SigW is an ECF (extracytoplasmic function) RNA polymerase sigma factor, here from Eubacteriales, and the target sequence may cover just one domain of it. The site lay on its helices, where a patch of aromatic and aliphatic side chains adjoined a polar, largely acidic stretch.

Target sequence: MENSATLVQELQNGNEKAFEALFELYKVKAVRTAYLLTGSRILADDIAQEAFVQCFLKIHTLKDPCQFKTWFFKCLTRIAWKMANKEKAATPVENIFEMADTNECGEIEKDFLKKEFSADIMKIINTLDEKQKTTILLYYYNEFSISEIAAVMGCFEGTVKSRLHTARKNLKKELDQKEAYLKEGLNNAVIYKF

Starting minibinder, 83 residues in three helices: SSAEEEKAKLAALYEKYSAEMEEVRKEIEEVSKDDSEEAKEREAALEKQFSELPMARMVAKFKASGMSPEQVKFFQKLFEKNN

Structure prediction before any mutation:
């Protein structure tokens, strides 16, 4: 496991090499989270870079280095929401597979790209309101706990649970109608070899 | 000029690049809908133009934030290496 707290402390003490290590640790997940939130590869790169710039400029405000992950993704999601409000173009889901072709490291990230990102799933996720979408992505893709999501989104844990319940309900309704297609697509995944 | 005036110039430059990036991004989206060879050539030129803007905008933000030239160079190198 990465030791983000130690790297954060070193960065707060002026060690710029620690920032490079933090950047390497989070860059792929930052870009992919931004992409999932906005559906735009161009925006995703811009959002992730802006989040890392803000990280460098504001790291001295982080009082508990152990909270870096939630602190960083709070910044990233706010930037993504801000840029998505200015974005009016349709969001093509198929670009997710292009990010997978970048030959990224990290088994968790590869597993998510292989299993979850079809045009149908993202179309259904994009029917959720912005708060529900953010909550479901942080929970299932980023694997944040309920308390971490509450911290990222600035709400109570009960609110997170309610949003997950509602999002799951909406997804299950649409996904049940398309579950056979999803299973067939997964069975054909060898040809999908991406 | 004063430090306050220099920061104002850099903030304006940041906003100028941000506006240009948004305009180029929208144009790329429109052009990408057309599969003609002319549209593909135009798209490539726009993507090249767009690729230079984030770094320029970021440098303006770094300088406005009071970063040293060495820190600015460090981030330019870091982000260029990963693009």
């Amino acid at each position: 496991m990465e030791n983000s707290a130690t790297l954060v402390q070193e960065l707060q003490n002026g060690n710029e090499k620690a920032f490079e290590a933090l950047f390497e640790l989070y860059k792929v997940k930052a870009v992919r989270t931004a992409y999932l939130l906005t559906g735009s590869r161009i925006l995703a790169d811009d959002i992730a870079q802006e989040a890392f710039v803000q990280c460098f400029l504001k790291i001295h405000t982080l009082k508990d280095p152990c909270q870096f992950k939630t602190w960083f993704f709070k910044c990233l999601t706010r930037i993504a929401w801000k840029m998505a409000n200015k974005e009016k173009a349709a969001t093509p889901v198929e670009n997710i597979f292009e990010m997978a072709d970048t030959n990224e490291c990290g088994e968790i990230e590869k597993d998510f790209l292989k299993k979850e990102f079809s045009a149908d799933i993202m179309k259904i996720i994009n029917t959720l309101d912005e708060k529900q979408k953010t909550t479901i992505l942080l929970y299932y893709y980023n694997e944040f706990s309920i308390s971490e999501i509450a911290a990222v989104m600035g709400c109570f844990e009960g609110t997170v649970k309610s949003r997950l319940h509602t999002a799951r309900k909406n997804l299950k309704k649409e996904l049940d109608q398309k579950e056979a297609y999803l299973k067939e697509g997964l069975n054909n995944a060898v040809i999908y070899k991406f | 000029s004063s430090a306050e005036e220099e920061k104002a110039k850099l903030a304006a430059l940041y906003e100028k690049y941000s506006a240009e990036m948004e305009e180029v991004r929208k144009e790329i989206e429109e052009v990408s809908k057309d599969d003609s060879e002319e549209a593909k050539e135009r798209e490539a030129a726009l993507e090249k133009q767009f690729s230079e803007l984030p770094m320029a905008r970021m440098v303006a933000k770094f300088k406005a934030s009071g970063m040293s030239p060495e820190q600015v160079k460090f981030f330019q190198k870091l982000f260029e290496k990963n693009n």

All structures and binding effects described here were computed, not measured. Each candidate made one substitution in the baseline, the best design up to that point, and was compared with it.

N82R, at the end of binder helix 3, was predicted to be harmless but brought no gain. The asparagine had rested against target F23 and hydrogen-bonded to target K27. Arginine kept the first contact and exchanged the second for a salt bridge to target D45, apparently an even trade, so the baseline stood.

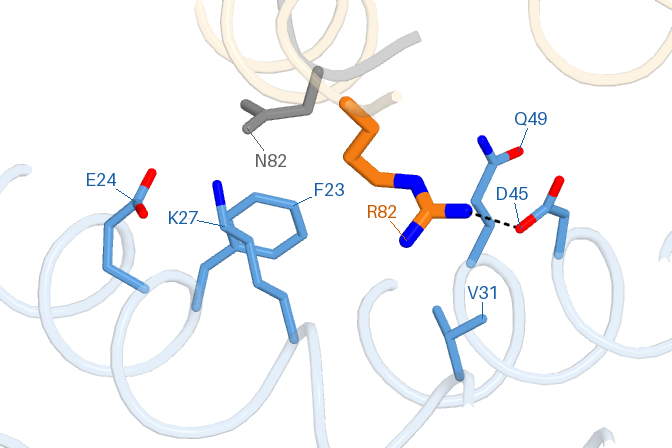
N82R near target F23, K27 and D45, with the old side chain in gray, the new one in orange and target residues in blue. In every panel, a dashed line is a polar contact in that particular model; only those that persist from model to model count as bonds in the text.

With P54L, in helix 2, the modelled interaction became much stronger. Proline had only grazed target Q49, whereas leucine lay against target D45, D46 and Q49. Other contacts rearranged, including a new hydrogen bond from binder Y14 to target E50. Leucine probably filled empty space, and removing a proline may also have steadied the helix. This candidate became the baseline.

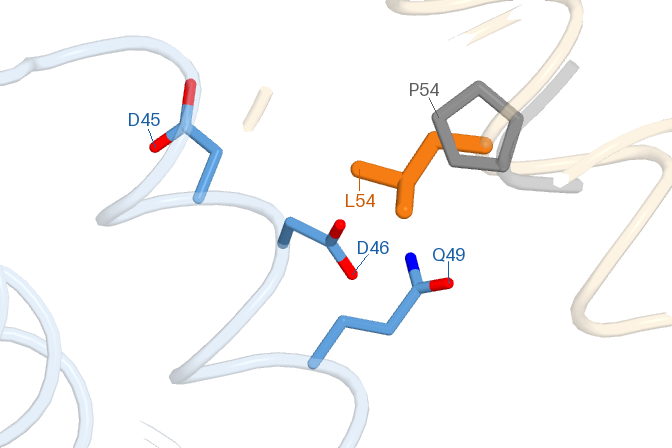
P54L beside target D45, D46 and Q49.

Y14T, in helix 1, was computed to be neutral and was not kept. The shorter threonine lost the hydrogen bond to target E50 and found no regular partner. Either that bond was worth little, or added packing by binder F50 and M58 made up for it.

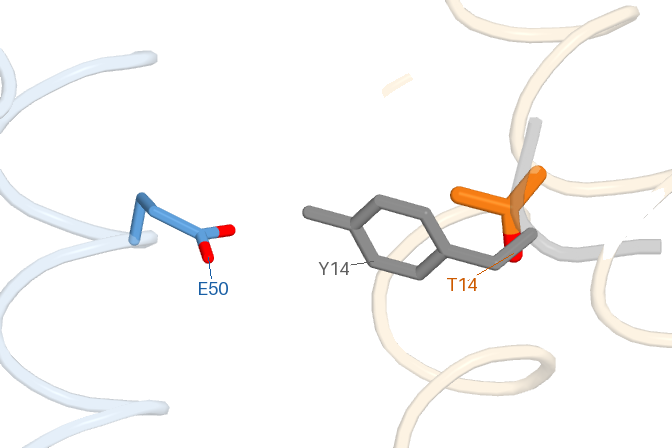
Y14T shown with target E50.

M67W, in the loop between helices 2 and 3, was predicted to be very harmful. Methionine had leaned on target F56, and the bulky, rigid indole may not have fitted where a flexible chain did. The variant could not be placed reliably on the target, so there were no contacts to confirm this.

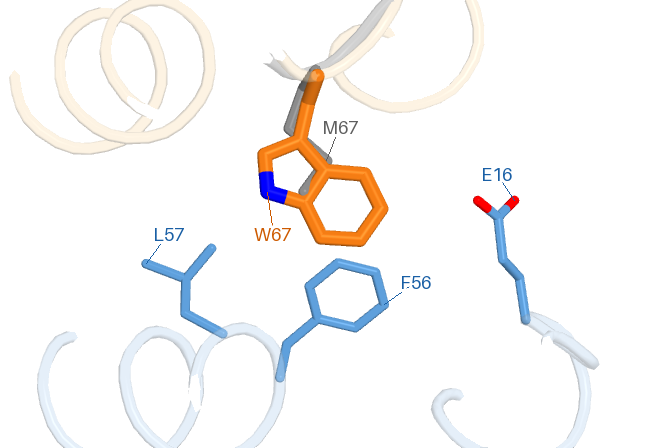
M67W laid onto the baseline pose, near target E16, F56 and L57.

The helix 3 substitution L78N was computed to be strongly unfavorable. Leucine had covered target F19, E20 and F23, and with asparagine no dependable binding arrangement emerged. A plausible cause was the cost of burying a polar amide against two phenyl rings. Leucine stayed.

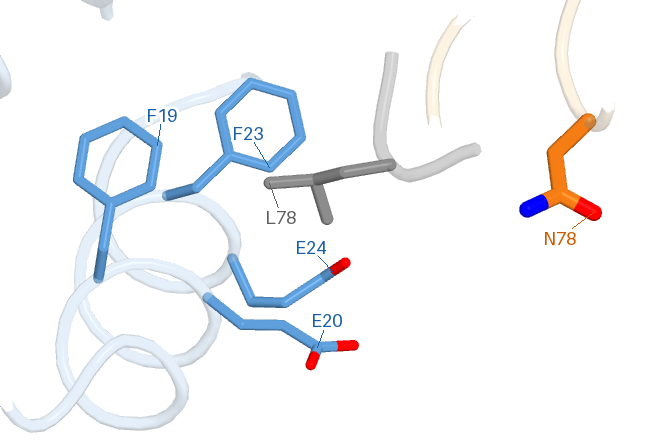
L78N superimposed on the baseline pose, with target F19, E20, F23 and E24.

When F62L was made in helix 2, the modelled interface improved. Phenylalanine had contacted target V53 and L57, while leucine only brushed V53, and binder M58 now settled against that valine. These contacts did not readily explain the gain, although a smaller hydrophobic side chain may have eased crowding. The substitution was carried forward.

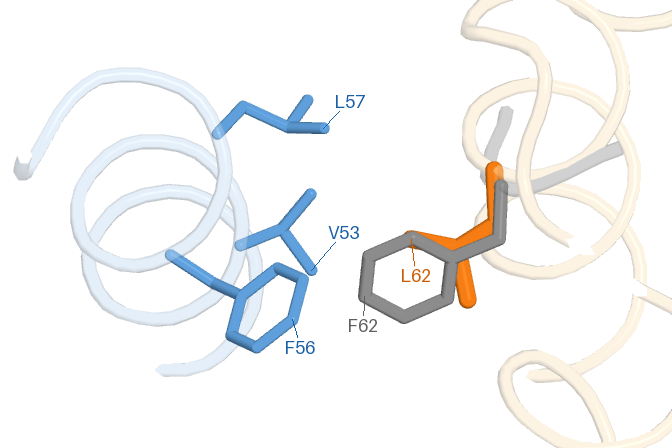
F62L next to target V53, F56 and L57.

E47D, also in helix 2, left the modelled interaction about as strong as before. Aspartate preserved the salt bridge to target R41 but, being one methylene shorter, gave up the contact with target I42. Binder R25 picked up that isoleucine, perhaps compensating. The baseline kept glutamate.

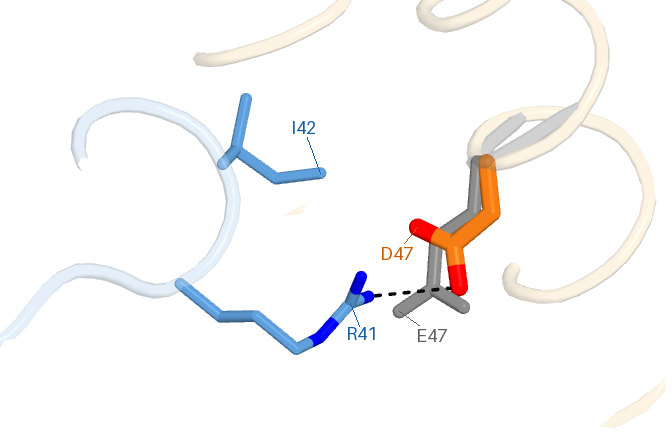
E47D with target R41 and I42, the earlier binder laid onto the new pose.

M58S, in helix 2, was predicted to be helpful. Methionine's packing against target Q49 and V53 gave way to a hydrogen bond from serine to Q49. Binder K61 and L62 also reached target L57, and binder R25 reached target I42. A small hydroxyl probably suited the glutamine's amide while letting neighboring side chains settle closer. Serine joined the baseline.

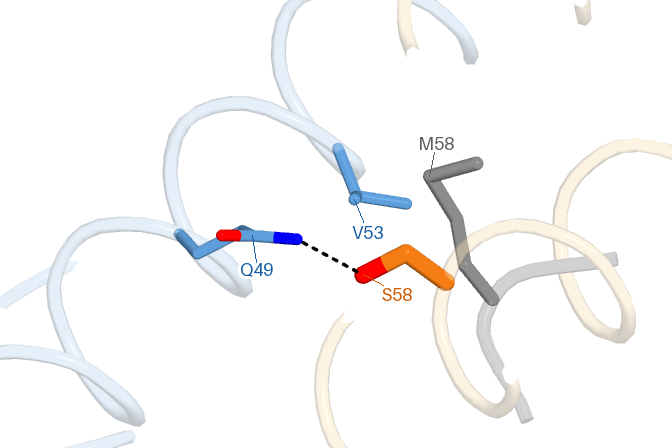
M58S facing target Q49 and V53.

For F74Y, in helix 3, the computed effect was negligible. The ring stayed against target F19 and F56, and the added hydroxyl hydrogen-bonded to the target backbone at E16 and E20. Those bonds may only have repaid the cost of taking the hydroxyl out of water. Phenylalanine was retained.

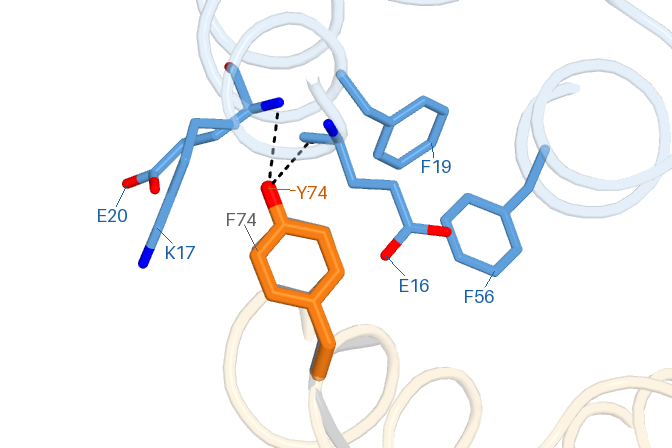
F74Y among target E16, F19, E20 and F56.

With L54H, in helix 2, the modelled interface deteriorated sharply. Histidine touched and hydrogen-bonded to target D46 but lost leucine's contact with target Q49. The binder shifted, parting its Y14 from target E50 and its R25 from target I42 and L43. Despite the polar surroundings, leucine's aliphatic shape seemed to fit better than either an imidazole or a proline ring, and it was kept.

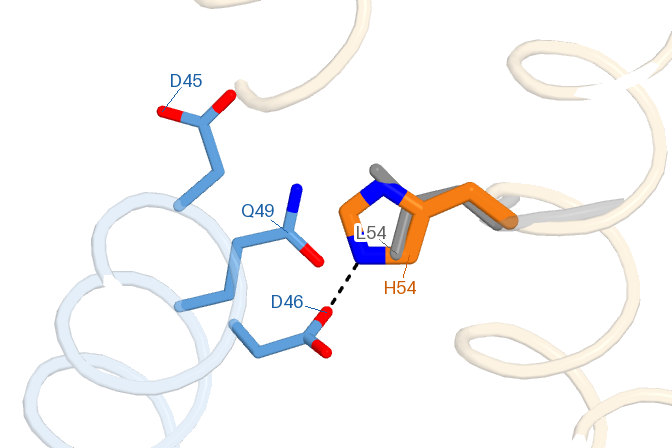
L54H near target D45, D46 and Q49, with the earlier binder laid onto the new pose.

Y14V, in helix 1, was predicted to be neither helpful nor harmful. Like threonine, valine gave up the hydrogen bond to target E50 and made no lasting contact. Two similar results suggested that this bond was dispensable, though neither gave a reason to replace the tyrosine.

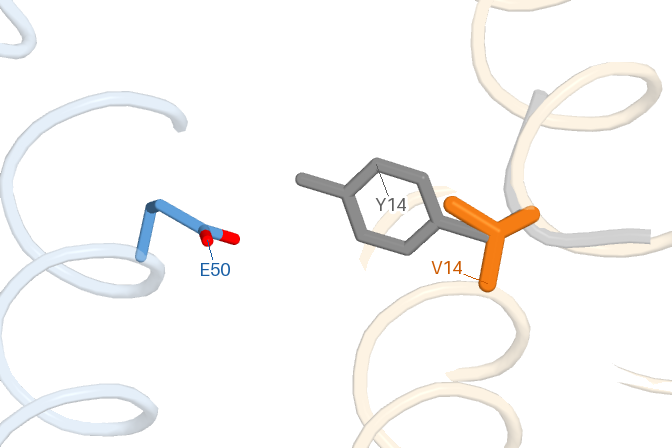
Y14V shown with target E50.

E22A, further along helix 1, made no appreciable difference to the modelled interaction. Neither glutamate nor alanine engaged the target consistently, and both suit a helix, which probably explained the indifference. Binder R25 gained a contact with target E87, but the baseline was unchanged.

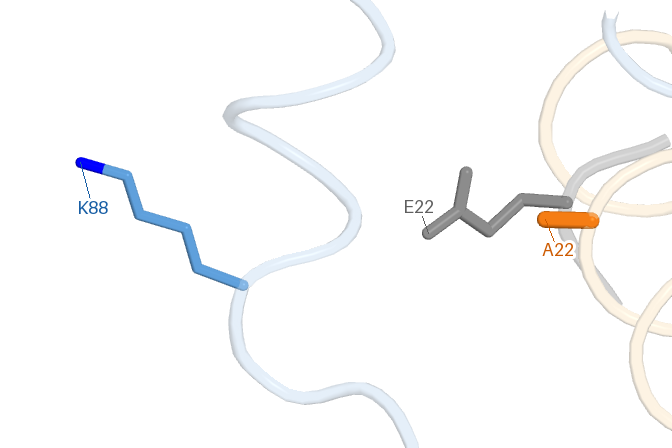
E22A with target K88 in view.

R57F, in helix 2, was computed to be highly unfavorable. Arginine had formed salt bridges with target D46 and E50, whereas phenylalanine found no stable partner, and binder Y14, R25 and K61 each lost a contact too. The likely cause was removing a positive charge from between two carboxylates, to which a phenyl ring offers little. Arginine remained.

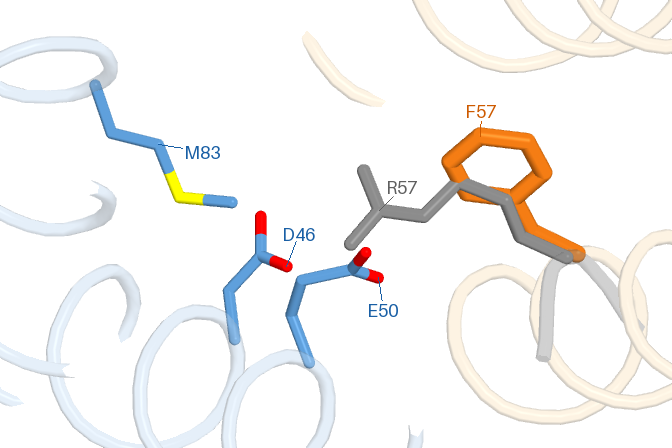
R57F opposite target D46, E50 and M83.

After F75R, in helix 3, the modelled interaction was far weaker. Phenylalanine had sat among target F19, V53 and F56, in the middle of the hydrophobic patch. The arginine variant had no trustworthy placement, presumably because a charged group was costly to bury there, and it was set aside.

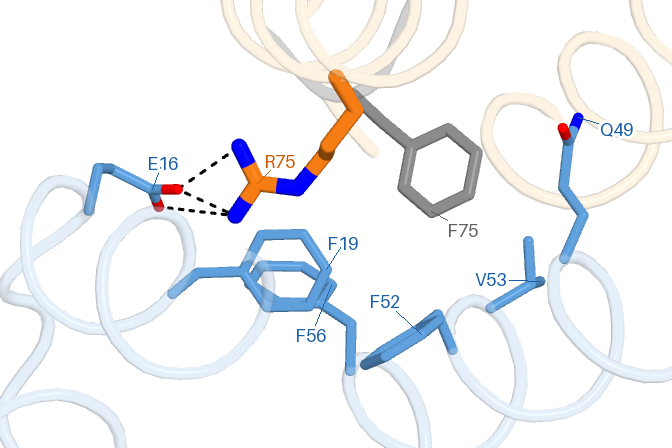
F75R overlaid on the baseline pose, amid target F19, F52, V53 and F56.

N82Y, at the end of helix 3, was computed to be roughly neutral. Tyrosine lay against target F23 and K27, replacing the hydrogen bond to the lysine with packing. Asparagine, arginine and tyrosine all touched F23 and fared alike, which suggested a permissive edge position. Asparagine stayed in the baseline.

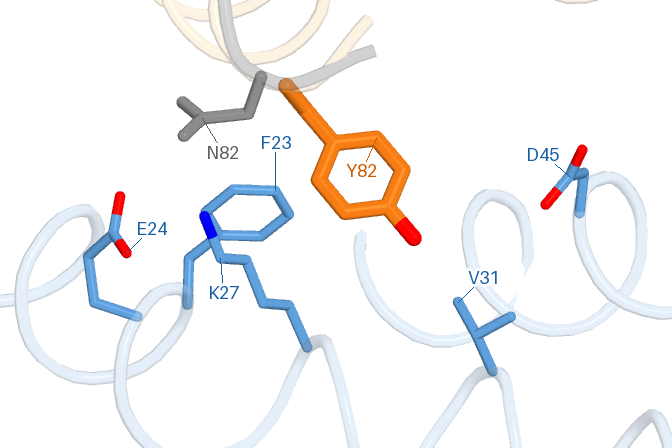
N82Y alongside target F23 and K27.

L78A, in helix 3, was predicted to be harmless, though no improvement, and was not adopted. Alanine still touched target F19 but no longer reached E20 or F23, and binder N82 lost its hydrogen bond to target K27. Set beside L78N, this suggested that nonpolar character or helix preference mattered more than size, although the two were made on different baselines.

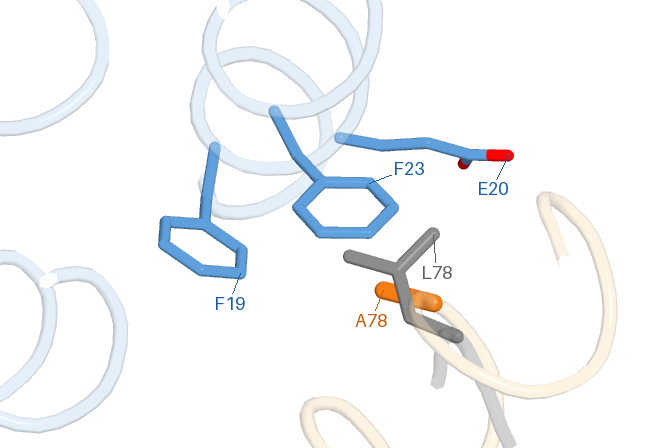
L78A against target F19, E20 and F23.

With R25I, in helix 1, the modelled interface neither improved nor deteriorated. Isoleucine contacted target I42 and L43 just as arginine had, implying that arginine served mainly through its aliphatic stem. A new salt bridge from binder E22 to target K86 brought no evident net benefit, and the baseline held.

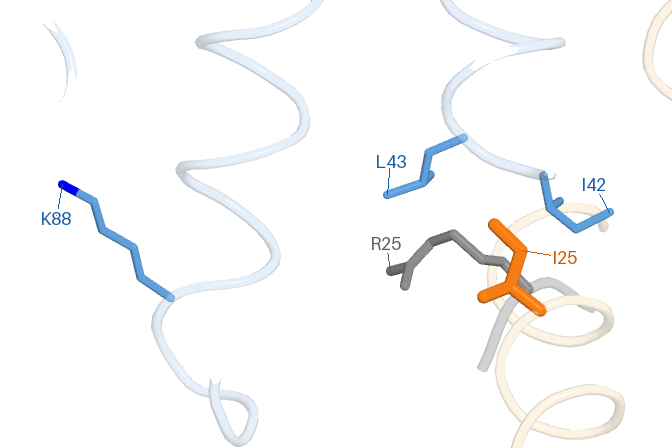
R25I near target I42, L43 and K88.

The best design overall combined P54L, F62L and M58S. It was predicted to be far more favorable than the start, and its interface was modelled with confidence.

Final sequence: SSAEEEKAKLAALYEKYSAEMEEVRKEIEEVSKDDSEEAKEREAALEKQFSELLMARSVAKLKASGMSPEQVKFFQKLFEKNN

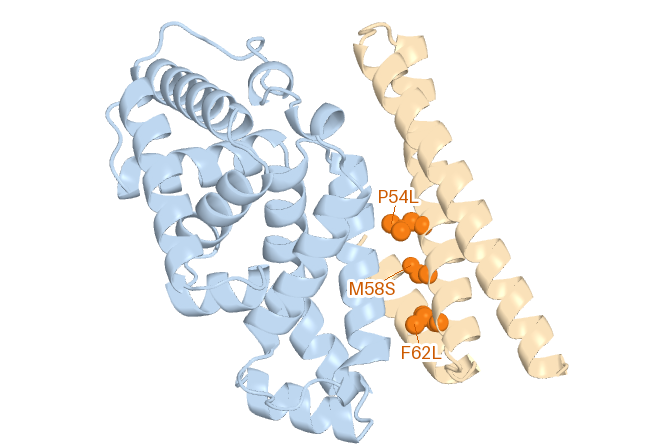
The whole final complex, with the target in pale blue, the binder in pale orange and the side chains that differ from the start as orange spheres.

The predictions favored a binder that met this target mainly with helices 2 and 3. Over the hydrophobic patch of target F19, F23, V53, F56 and L57, they favored nonpolar binder side chains: phenylalanine at 75, flexible methionine at 67, leucine or alanine at 78, and leucine over phenylalanine at 62. Along the polar stretch, they favored leucine at binder position 54 against target D46 and Q49, arginine at 57 to pair with target D46 and E50, and a small serine at 58 to hydrogen-bond with target Q49.

Binder positions 14, 22, 25, 47, 74 and 82 tolerated the substitutions tried, and new polar contacts there gave no computed advantage. The changes to avoid, according to the predictions, were charge at 75, a polar amide at 78, a bulky ring at 67, proline or histidine at 54, and an aromatic ring in place of the positive charge at 57.